# Stepwise replacements in an antibody Fv against a DUF5333 protein

The target was a DUF5333 domain-containing protein from Marivivens niveibacter, and the sequence used may represent one domain of it. Its site was mostly helical and mixed nonpolar surface with many charged side chains.

Target sequence: MTTFAVLIAGASSAAGDLASEPEISGGLINAGIAIEIATQCDSVDVRMIRGALYLRSLEQKAASMGYSETEIDEYIHDSDEKKRLERLARAQLAQMGAVVGNADSYCAVGQTEISANTEIGRLLR

Starting Fv: VH: EVQLVESGGGLVKPGGSLKLSCAASGFAFSFFEMSWVRQSPEKRLEWVATISILGFVTYYPDSVKGRFTISRDNAKNTLYLQMSSLRSDDTAIYYCTRSESLFSSGLYWGQGTILTVSS VL: DIVVTQSPKFMSTSAGDRVSITCKARQDLSEYLNWYQQKPGQSPKLLIYRAVTRHTGVPDRFTGSGSGTDFTLTISSVQSEDVADYFCQQDFSNSLTFGAGTKLELK

In silico complex, binder last:
Amino acid sequence: MTTFAVLIAGASSAAGDLASEPEISGGLINAGIAIEIATQCDSVDVRMIRGALYLRSLEQKAASMGYSETEIDEYIHDSDEKKRLERLARAQLAQMGAVVGNADSYCAVGQTEISANTEIGRLLR
Amino acid sequence: EVQLVESGGGLVKPGGSLKLSCAASGFAFSFFEMSWVRQSPEKRLEWVATISILGFVTYYPDSVKGRFTISRDNAKNTLYLQMSSLRSDDTAIYYCTRSESLFSSGLYWGQGTILTVSS
Amino acid sequence: DIVVTQSPKFMSTSAGDRVSITCKARQDLSEYLNWYQQKPGQSPKLLIYRAVTRHTGVPDRFTGSGSGTDFTLTISSVQSEDVADYFCQQDFSNSLTFGAGTKLELK
Repeated sequence: MTTFAVLIAGASSAAGDLASEPEISGGLINAGIAIEIATQCDSVDVRMIRGALYLRSLEQKAASMGYSETEIDEYIHDSDEKKRLERLARAQLAQMGAVVGNADSYCAVGQTEISANTEIGRLLR
Repeated sequence: EVQLVESGGGLVKPGGSLKLSCAASGFAFSFFEMSWVRQSPEKRLEWVATISILGFVTYYPDSVKGRFTISRDNAKNTLYLQMSSLRSDDTAIYYCTRSESLFSSGLYWGQGTILTVSS
Repeated sequence: DIVVTQSPKFMSTSAGDRVSITCKARQDLSEYLNWYQQKPGQSPKLLIYRAVTRHTGVPDRFTGSGSGTDFTLTISSVQSEDVADYFCQQDFSNSLTFGAGTKLELK
């Protein structure tokens, strides 16, 4: 009756479930992209209150899946996961048209996201 | 503009305690892992504490573990370092630092506050 | 702790010269090494992150290179305002460590 063992493991969630949940990992990537755009582009900033509410919403989503605040915090700050998410964020930025070393390209990406009212764009101003 | 302003440094006798504060402004404080880094009179840089964005996970080197406690109040945009059992080799400039991204891409440094531990 | 070894400790050079500062690790850091400049009386400032990426506002004469275990900061034409201490720092691990520093002076 391996199904009962699977149910127990599923109820407590394996350590890798957050990494494979696109709402959580994708949300963190979006936050990282917003921060990188604002770092590279002087004319675009992260909206501080909206940024805080966005991170809180990701935390609440993970909690609804059964993760404790400590587990969420450990995931976000895991050294291997930070590197993996950073590389994914950089790759997505490149697909969006950002060119490393070209600040104007980051500004253009930021303005496009703002104008399109994307999830990333709503974090920027 | 991003600002980190440390306060609470001073002269303390060995065995004493002191709490440092860091007021953060100009950025979404709750997005960032925060750290304390100190610089000795010989200009050596030593990391002394890190706190996760939600404040539940903390890291310390062995040199300060058990004596220093990092904490944060995301509602007040403030980082703290509680220090106890201070020794003369804790004498340093203490910098509040923020990661430059959610994913660790270098540090932004405050102005620093001076702690002198002397009898 | 991941030890990073920085050299030289001290450098005296002439304006316009090309200088290089090295940082070595005993384990693969991938690209997770940063460079800071600390001018006299100031706090450190980020110059280069992820080994090669110049931070916003850093002049083109500062170049980061390397990956893995060997990293270099190069100043292609030293200016008088470049008189400072320089530090490397790894963030491959959550236990951050710094090089011992390089003091750059002009003759």

Numbering runs sequentially along each chain rather than following an antibody scheme. Every structure was modelled, and every outcome came from comparing those models, with nothing measured. Each step altered the best design so far, called the template, and was judged against it.

## Step 1: Heavy-chain F31Y and light-chain R50K

Heavy-chain F31Y with light-chain R50K underperformed the starting design in silico. In CDR-H1, F31 had rested against target A31, I35, G51 and L55, whereas tyrosine retained only L55. Its hydroxyl may have suited this nonpolar patch poorly. In CDR-L2, lysine preserved the salt bridge to target E86 but no longer lay against R90. Either replacement could have been responsible, and neither was kept.

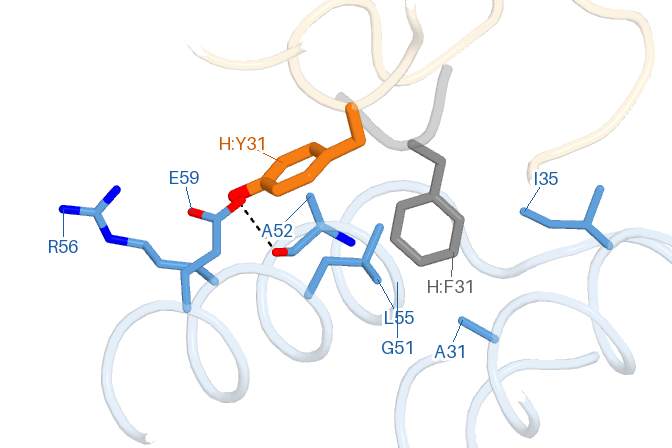
Heavy-chain F31Y near target A31, I35, G51 and L55, with the old side chain gray, the new one orange and target residues blue. Only one of the repeated predictions is pictured each time, with dashes for its possible hydrogen bonds; the text counts only contacts that most of the models share.

## Step 2: Heavy-chain A28V

Heavy-chain A28V gave a predicted gain and became the template. Alanine at this CDR-H1 position had only grazed target M48, while valine settled against M48, G51 and A52. Its extra methyl groups probably covered nonpolar surface that alanine could not reach. The gain came even though light-chain Y49 lost its hydrogen bonds to target E36 and Q40.

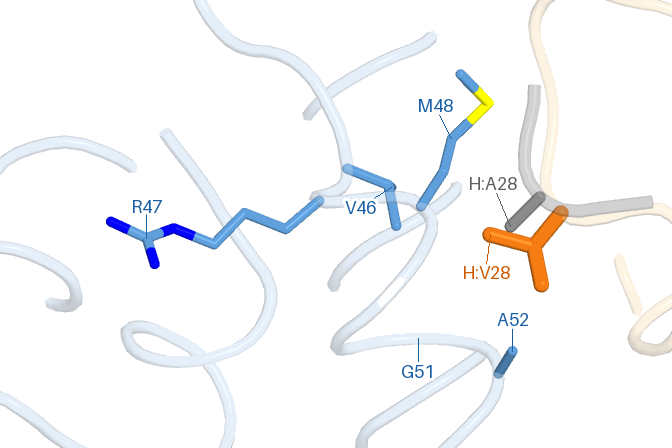
Heavy-chain A28V beside target M48, G51 and A52.

## Step 3: Light-chain F92Y

Light-chain F92Y made no appreciable difference in silico and was not retained. Both residues at this CDR-L3 position hydrogen-bonded to target S79 and K83 through their backbone, which needs no particular side chain. Tyrosine also leaned against K83, without evident benefit.

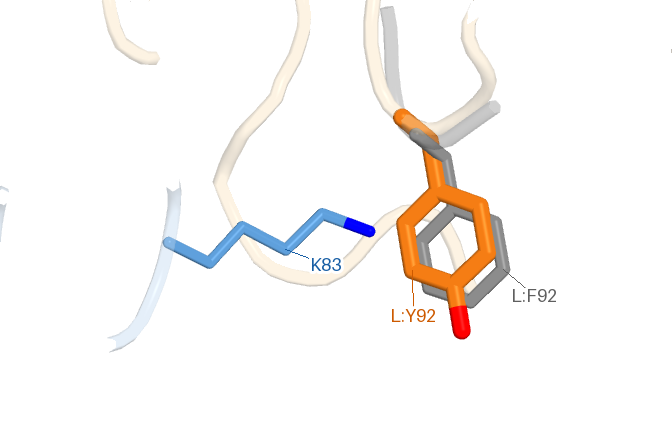
Light-chain F92Y next to target K83.

## Step 4: Heavy-chain G26S/V57I and light-chain R50E

Combining heavy-chain G26S/V57I with light-chain R50E brought a predicted loss, so the template stood. Heavy-chain position 26 remained marginal to target M48, and isoleucine in CDR-H2 extended valine's contact with target E74 to D73 and H77.

The light-chain charge reversal exchanged a salt bridge to target E86 for one to R90 and put an acid near E86. Light-chain E31 also lost its own bridge to R90. Arginine may have fitted this mixed-charge surface better, although its effect was not isolated.

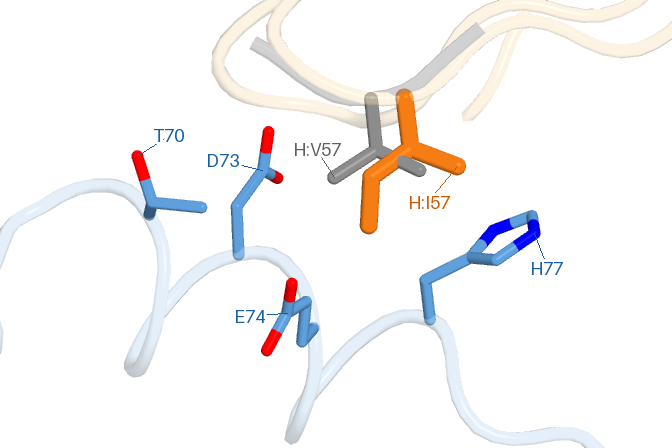
Heavy-chain V57I with target D73, E74 and H77.

## Step 5: Heavy-chain L102I and light-chain F92Y

The design carrying heavy-chain L102I and light-chain F92Y was level with the template in silico and was set aside. Isoleucine in CDR-H3 met target A31 and G32 just as leucine had, and tyrosine preserved the backbone bonds to target S79 and K83. Similar chemistry gave similar contacts.

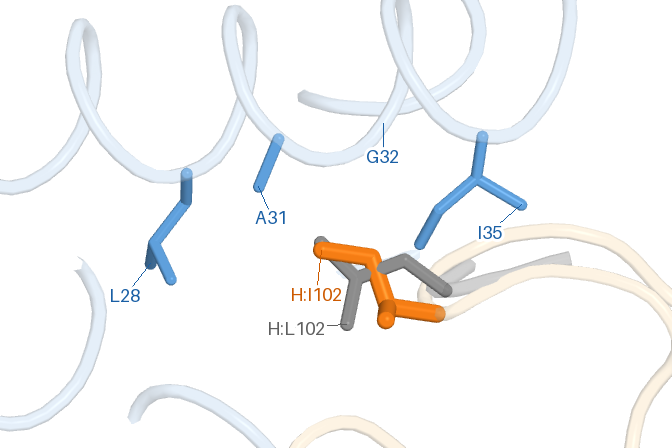
Heavy-chain L102I facing target A31 and G32.

## Step 6: Heavy-chain F32D/G55N

A large predicted loss followed heavy-chain F32D/G55N, and both were discarded. Aspartate in CDR-H1 abandoned the contact that phenylalanine had made with target I35. In CDR-H2, asparagine lost glycine's backbone hydrogen bond to target D73, and nearby heavy-chain I53 lost its bond to D73 too. Heavy-chain V28 also slipped off target G51 and A52. Reduced nonpolar burial and a disturbed loop were both plausible causes.

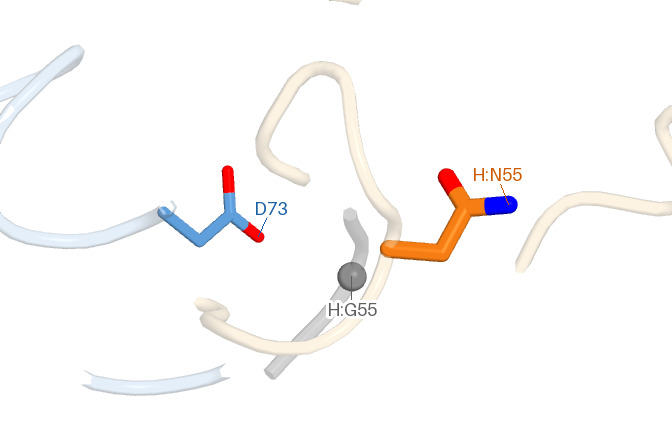
Heavy-chain G55N near target D73.

## Step 7: Heavy-chain L54V/G55S and light-chain S93L

Heavy-chain L54V/G55S with light-chain S93L underperformed by a wide margin in silico and was dropped. Valine kept leucine's contacts with target E59 and D73 and added E69. Serine kept the backbone bond to D73 and added hydrogen bonds to its side chain and the E69 backbone. Light-chain L93 lost serine's faint contact with target S79.

However, heavy-chain F56 stopped resting against target E69 and D73, and heavy-chain V57 left E74. A side chain at position 55 may have unsettled its neighbours, which would also fit step 6, but glycine was never replaced alone.

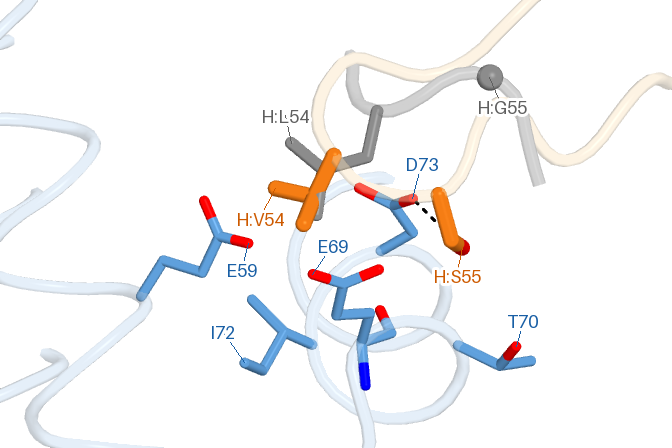
Heavy-chain L54V/G55S among target E59, E69 and D73.

## Step 8: Heavy-chain F103K

Heavy-chain F103K produced a large predicted loss and was rejected. This CDR-H3 phenylalanine had nestled among target G32, K82, L85 and E86. Lysine instead formed a salt bridge to E36, a hydrogen bond to T39 and a backbone bond to K82. The whole pose shifted, and heavy-chain V28 and F31 lost nonpolar contacts.

The ring probably served as an anchor for which polar bonds could not substitute. Even charged residues such as target K82 and E86 offer hydrocarbon stems for a ring to lie against.

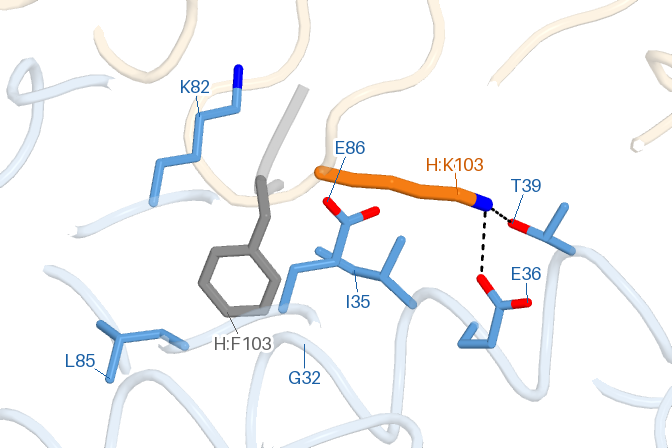
Heavy-chain F103K with target G32, E36, T39, K82, L85 and E86.

## Step 9: Heavy-chain F27I/E33N and light-chain F92R

Heavy-chain F27I/E33N with light-chain F92R left the prediction essentially unchanged, so the template stayed. Heavy-chain position 27 still only brushed target M48. Asparagine in CDR-H1 kept the hydrogen bond to target H77 but gave up the salt bridge to K82. Light-chain R92 retained the backbone bonds and gained a bridge to target D80. These changes may have offset one another, or each may have mattered little.

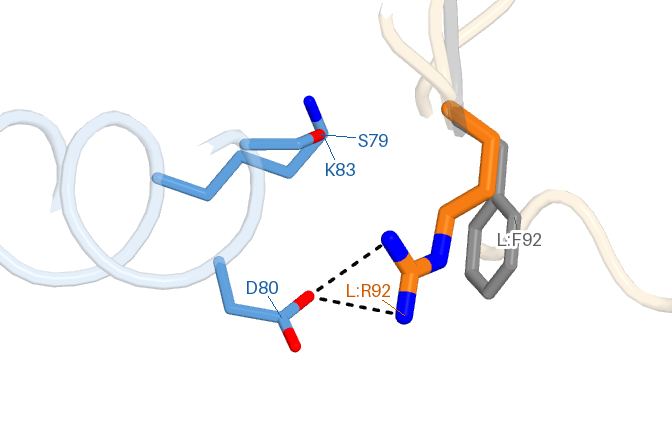
Light-chain F92R near target S79, D80 and K83.

## Step 10: Heavy-chain S52G/E100R and light-chain S30E

Heavy-chain S52G/E100R with light-chain S30E outperformed the template in silico, and all three were carried forward. In CDR-H3, E100 had scarcely reached target T39, whereas arginine formed a salt bridge to E86 and lay against K82 despite their like charges. In CDR-L1, glutamate turned an unengaged position into a partner for target R87.

Glycine in CDR-H2 surrendered serine's hydrogen bond to target D73 and most of its contact with H77, while neighbouring heavy-chain I53 gained a backbone bond to H77. Better charge pairing was a reasonable explanation, but no single replacement could be credited.

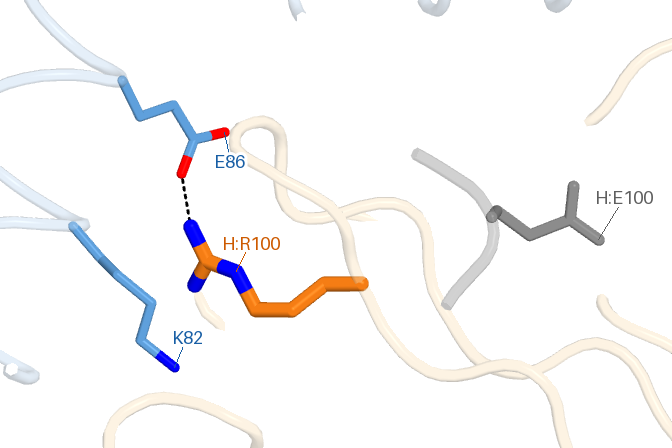
Heavy-chain E100R beside target K82 and E86, with the old binder laid onto the new pose.

## Step 11: Light-chain Y49Q/T53Y/T56H

Neither a gain nor a loss was predicted for light-chain Y49Q/T53Y/T56H, which was not adopted. Glutamine at framework position 49 lost tyrosine's hydrogen bond to target Q40. In CDR-L2, Y53 reached target V100 where threonine had made no lasting contact, and H56 stayed on the fringe near target D42. This edge of the interface appeared tolerant.

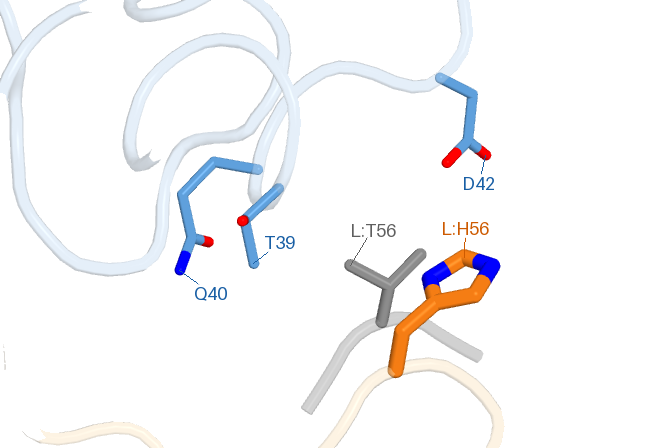
Light-chain T56H near target T39, Q40 and D42.

## Step 12: Heavy-chain F27L/V57I/L102V

Heavy-chain F27L/V57I/L102V matched the template in silico without displacing it. Position 27 remained peripheral to target M48, and I57 reproduced valine's contacts with target D73 and E74, making V57I a less likely culprit in step 4. The shorter V102 held target G32 and L85 but let go of I29 and E86, at no apparent net cost.

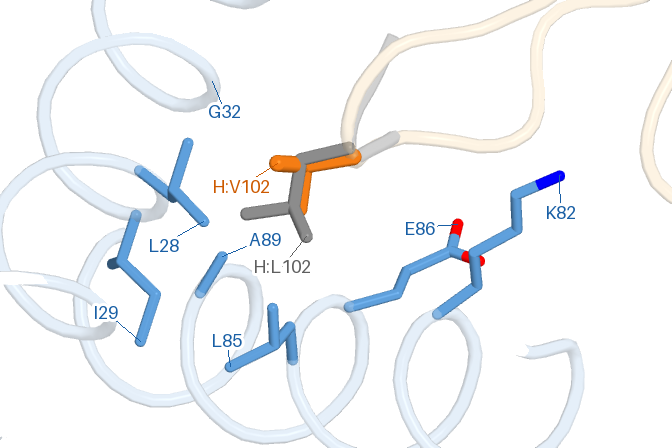
Heavy-chain L102V with target I29, G32, L85 and E86.

## Step 13: Heavy-chain E33T/I53S/F56H

With heavy-chain E33T/I53S/F56H, the predicted result held steady and the template was retained. Threonine kept target H77 but lost the K82 salt bridge. Serine gave up isoleucine's contacts with target L55, I76 and H77 while preserving the backbone bond to D73. Histidine maintained phenylalanine's contacts and added a hydrogen bond to target E69. Heavy-chain L54 moved against target I76 and heavy-chain V57 against H77, perhaps compensating for the smaller serine.

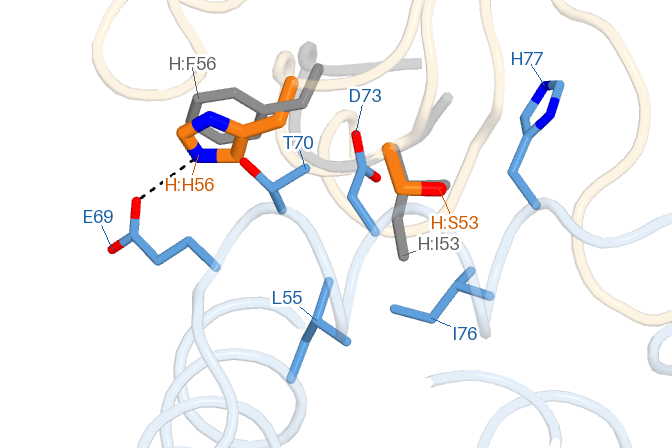
Heavy-chain I53S/F56H near target L55, E69, D73, I76 and H77.

## Step 14: Heavy-chain S99P and light-chain F92Y

Pairing heavy-chain S99P with light-chain F92Y yielded a predicted gain, and both were kept. Neither serine nor proline at this CDR-H3 position had a stable contact with the target. Tyrosine stayed against target K83 but lost the backbone bond to S79. Elsewhere, heavy-chain R100 moved clear of the like-charged target K82, and heavy-chain Y59 regained H77.

Direct contacts did not explain the gain. Since F92Y had been neutral on an earlier template, proline may have helped by restraining the loop, but it was not tested alone.

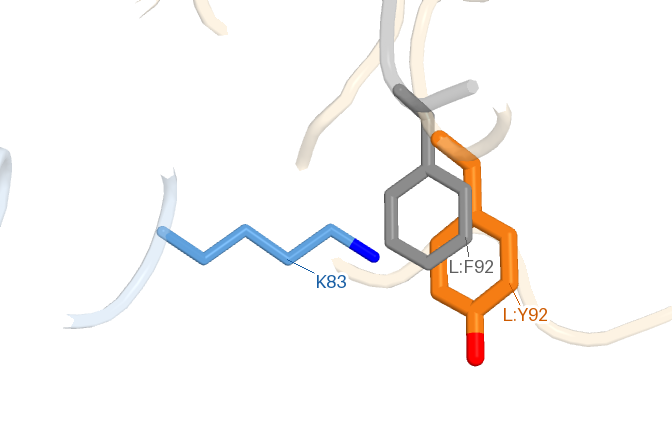
Light-chain F92Y against target K83.

## The final design

The last template was the best overall. It carried heavy-chain A28V/S52G/S99P/E100R and light-chain S30E/F92Y, and it far outperformed the start in silico, with a confidently modelled interface.

Final Fv: VH: EVQLVESGGGLVKPGGSLKLSCAASGFVFSFFEMSWVRQSPEKRLEWVATIGILGFVTYYPDSVKGRFTISRDNAKNTLYLQMSSLRSDDTAIYYCTRPRSLFSSGLYWGQGTILTVSS VL: DIVVTQSPKFMSTSAGDRVSITCKARQDLEEYLNWYQQKPGQSPKLLIYRAVTRHTGVPDRFTGSGSGTDFTLTISSVQSEDVADYFCQQDYSNSLTFGAGTKLELK

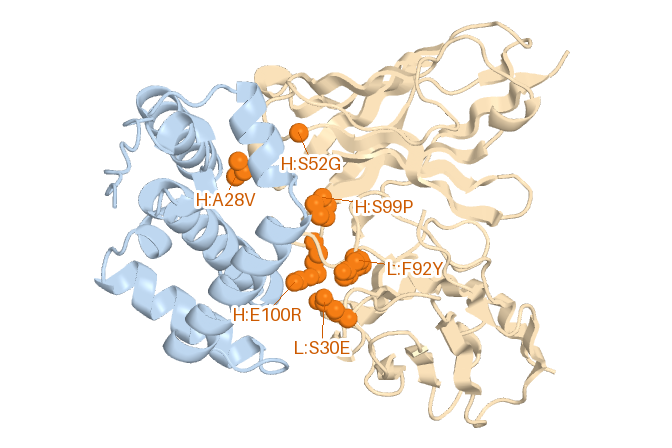
The final complex, with the target pale blue, the binder pale orange and side chains that differ from the start shown as orange spheres.

## What this target wants

The predictions favored nonpolar coverage of the target's helices. The clearest evidence was for valine at heavy-chain 28, against target M48, G51 and A52, and phenylalanine at heavy-chain 103, among G32, K82, L85 and E86. Heavy-chain F31 and F32 covered the patch around target I35, while heavy-chain 102 accepted leucine, isoleucine or valine.

The favored designs held target D73 through the CDR-H2 backbone, with glycine at heavy-chain 55, and engaged H77 and K82 through heavy-chain E33 and light-chain N94. Charges were complementary: light-chain E30 and E31 faced target R87 and R90, light-chain R50 paired with E86, and heavy-chain R100 finally paired with E36 instead of E86. Heavy-chain 27 and 33 and light-chain 92 tolerated variety.

Above all, the models argued against trading heavy-chain F103 for lysine. With less certainty, because the replacements came in groups, they disfavored more polar residues at heavy-chain 31 and 32, a side chain at heavy-chain 55, and replacing light-chain R50. New hydrogen bonds or salt bridges did not rescue designs in which the surrounding fit had loosened.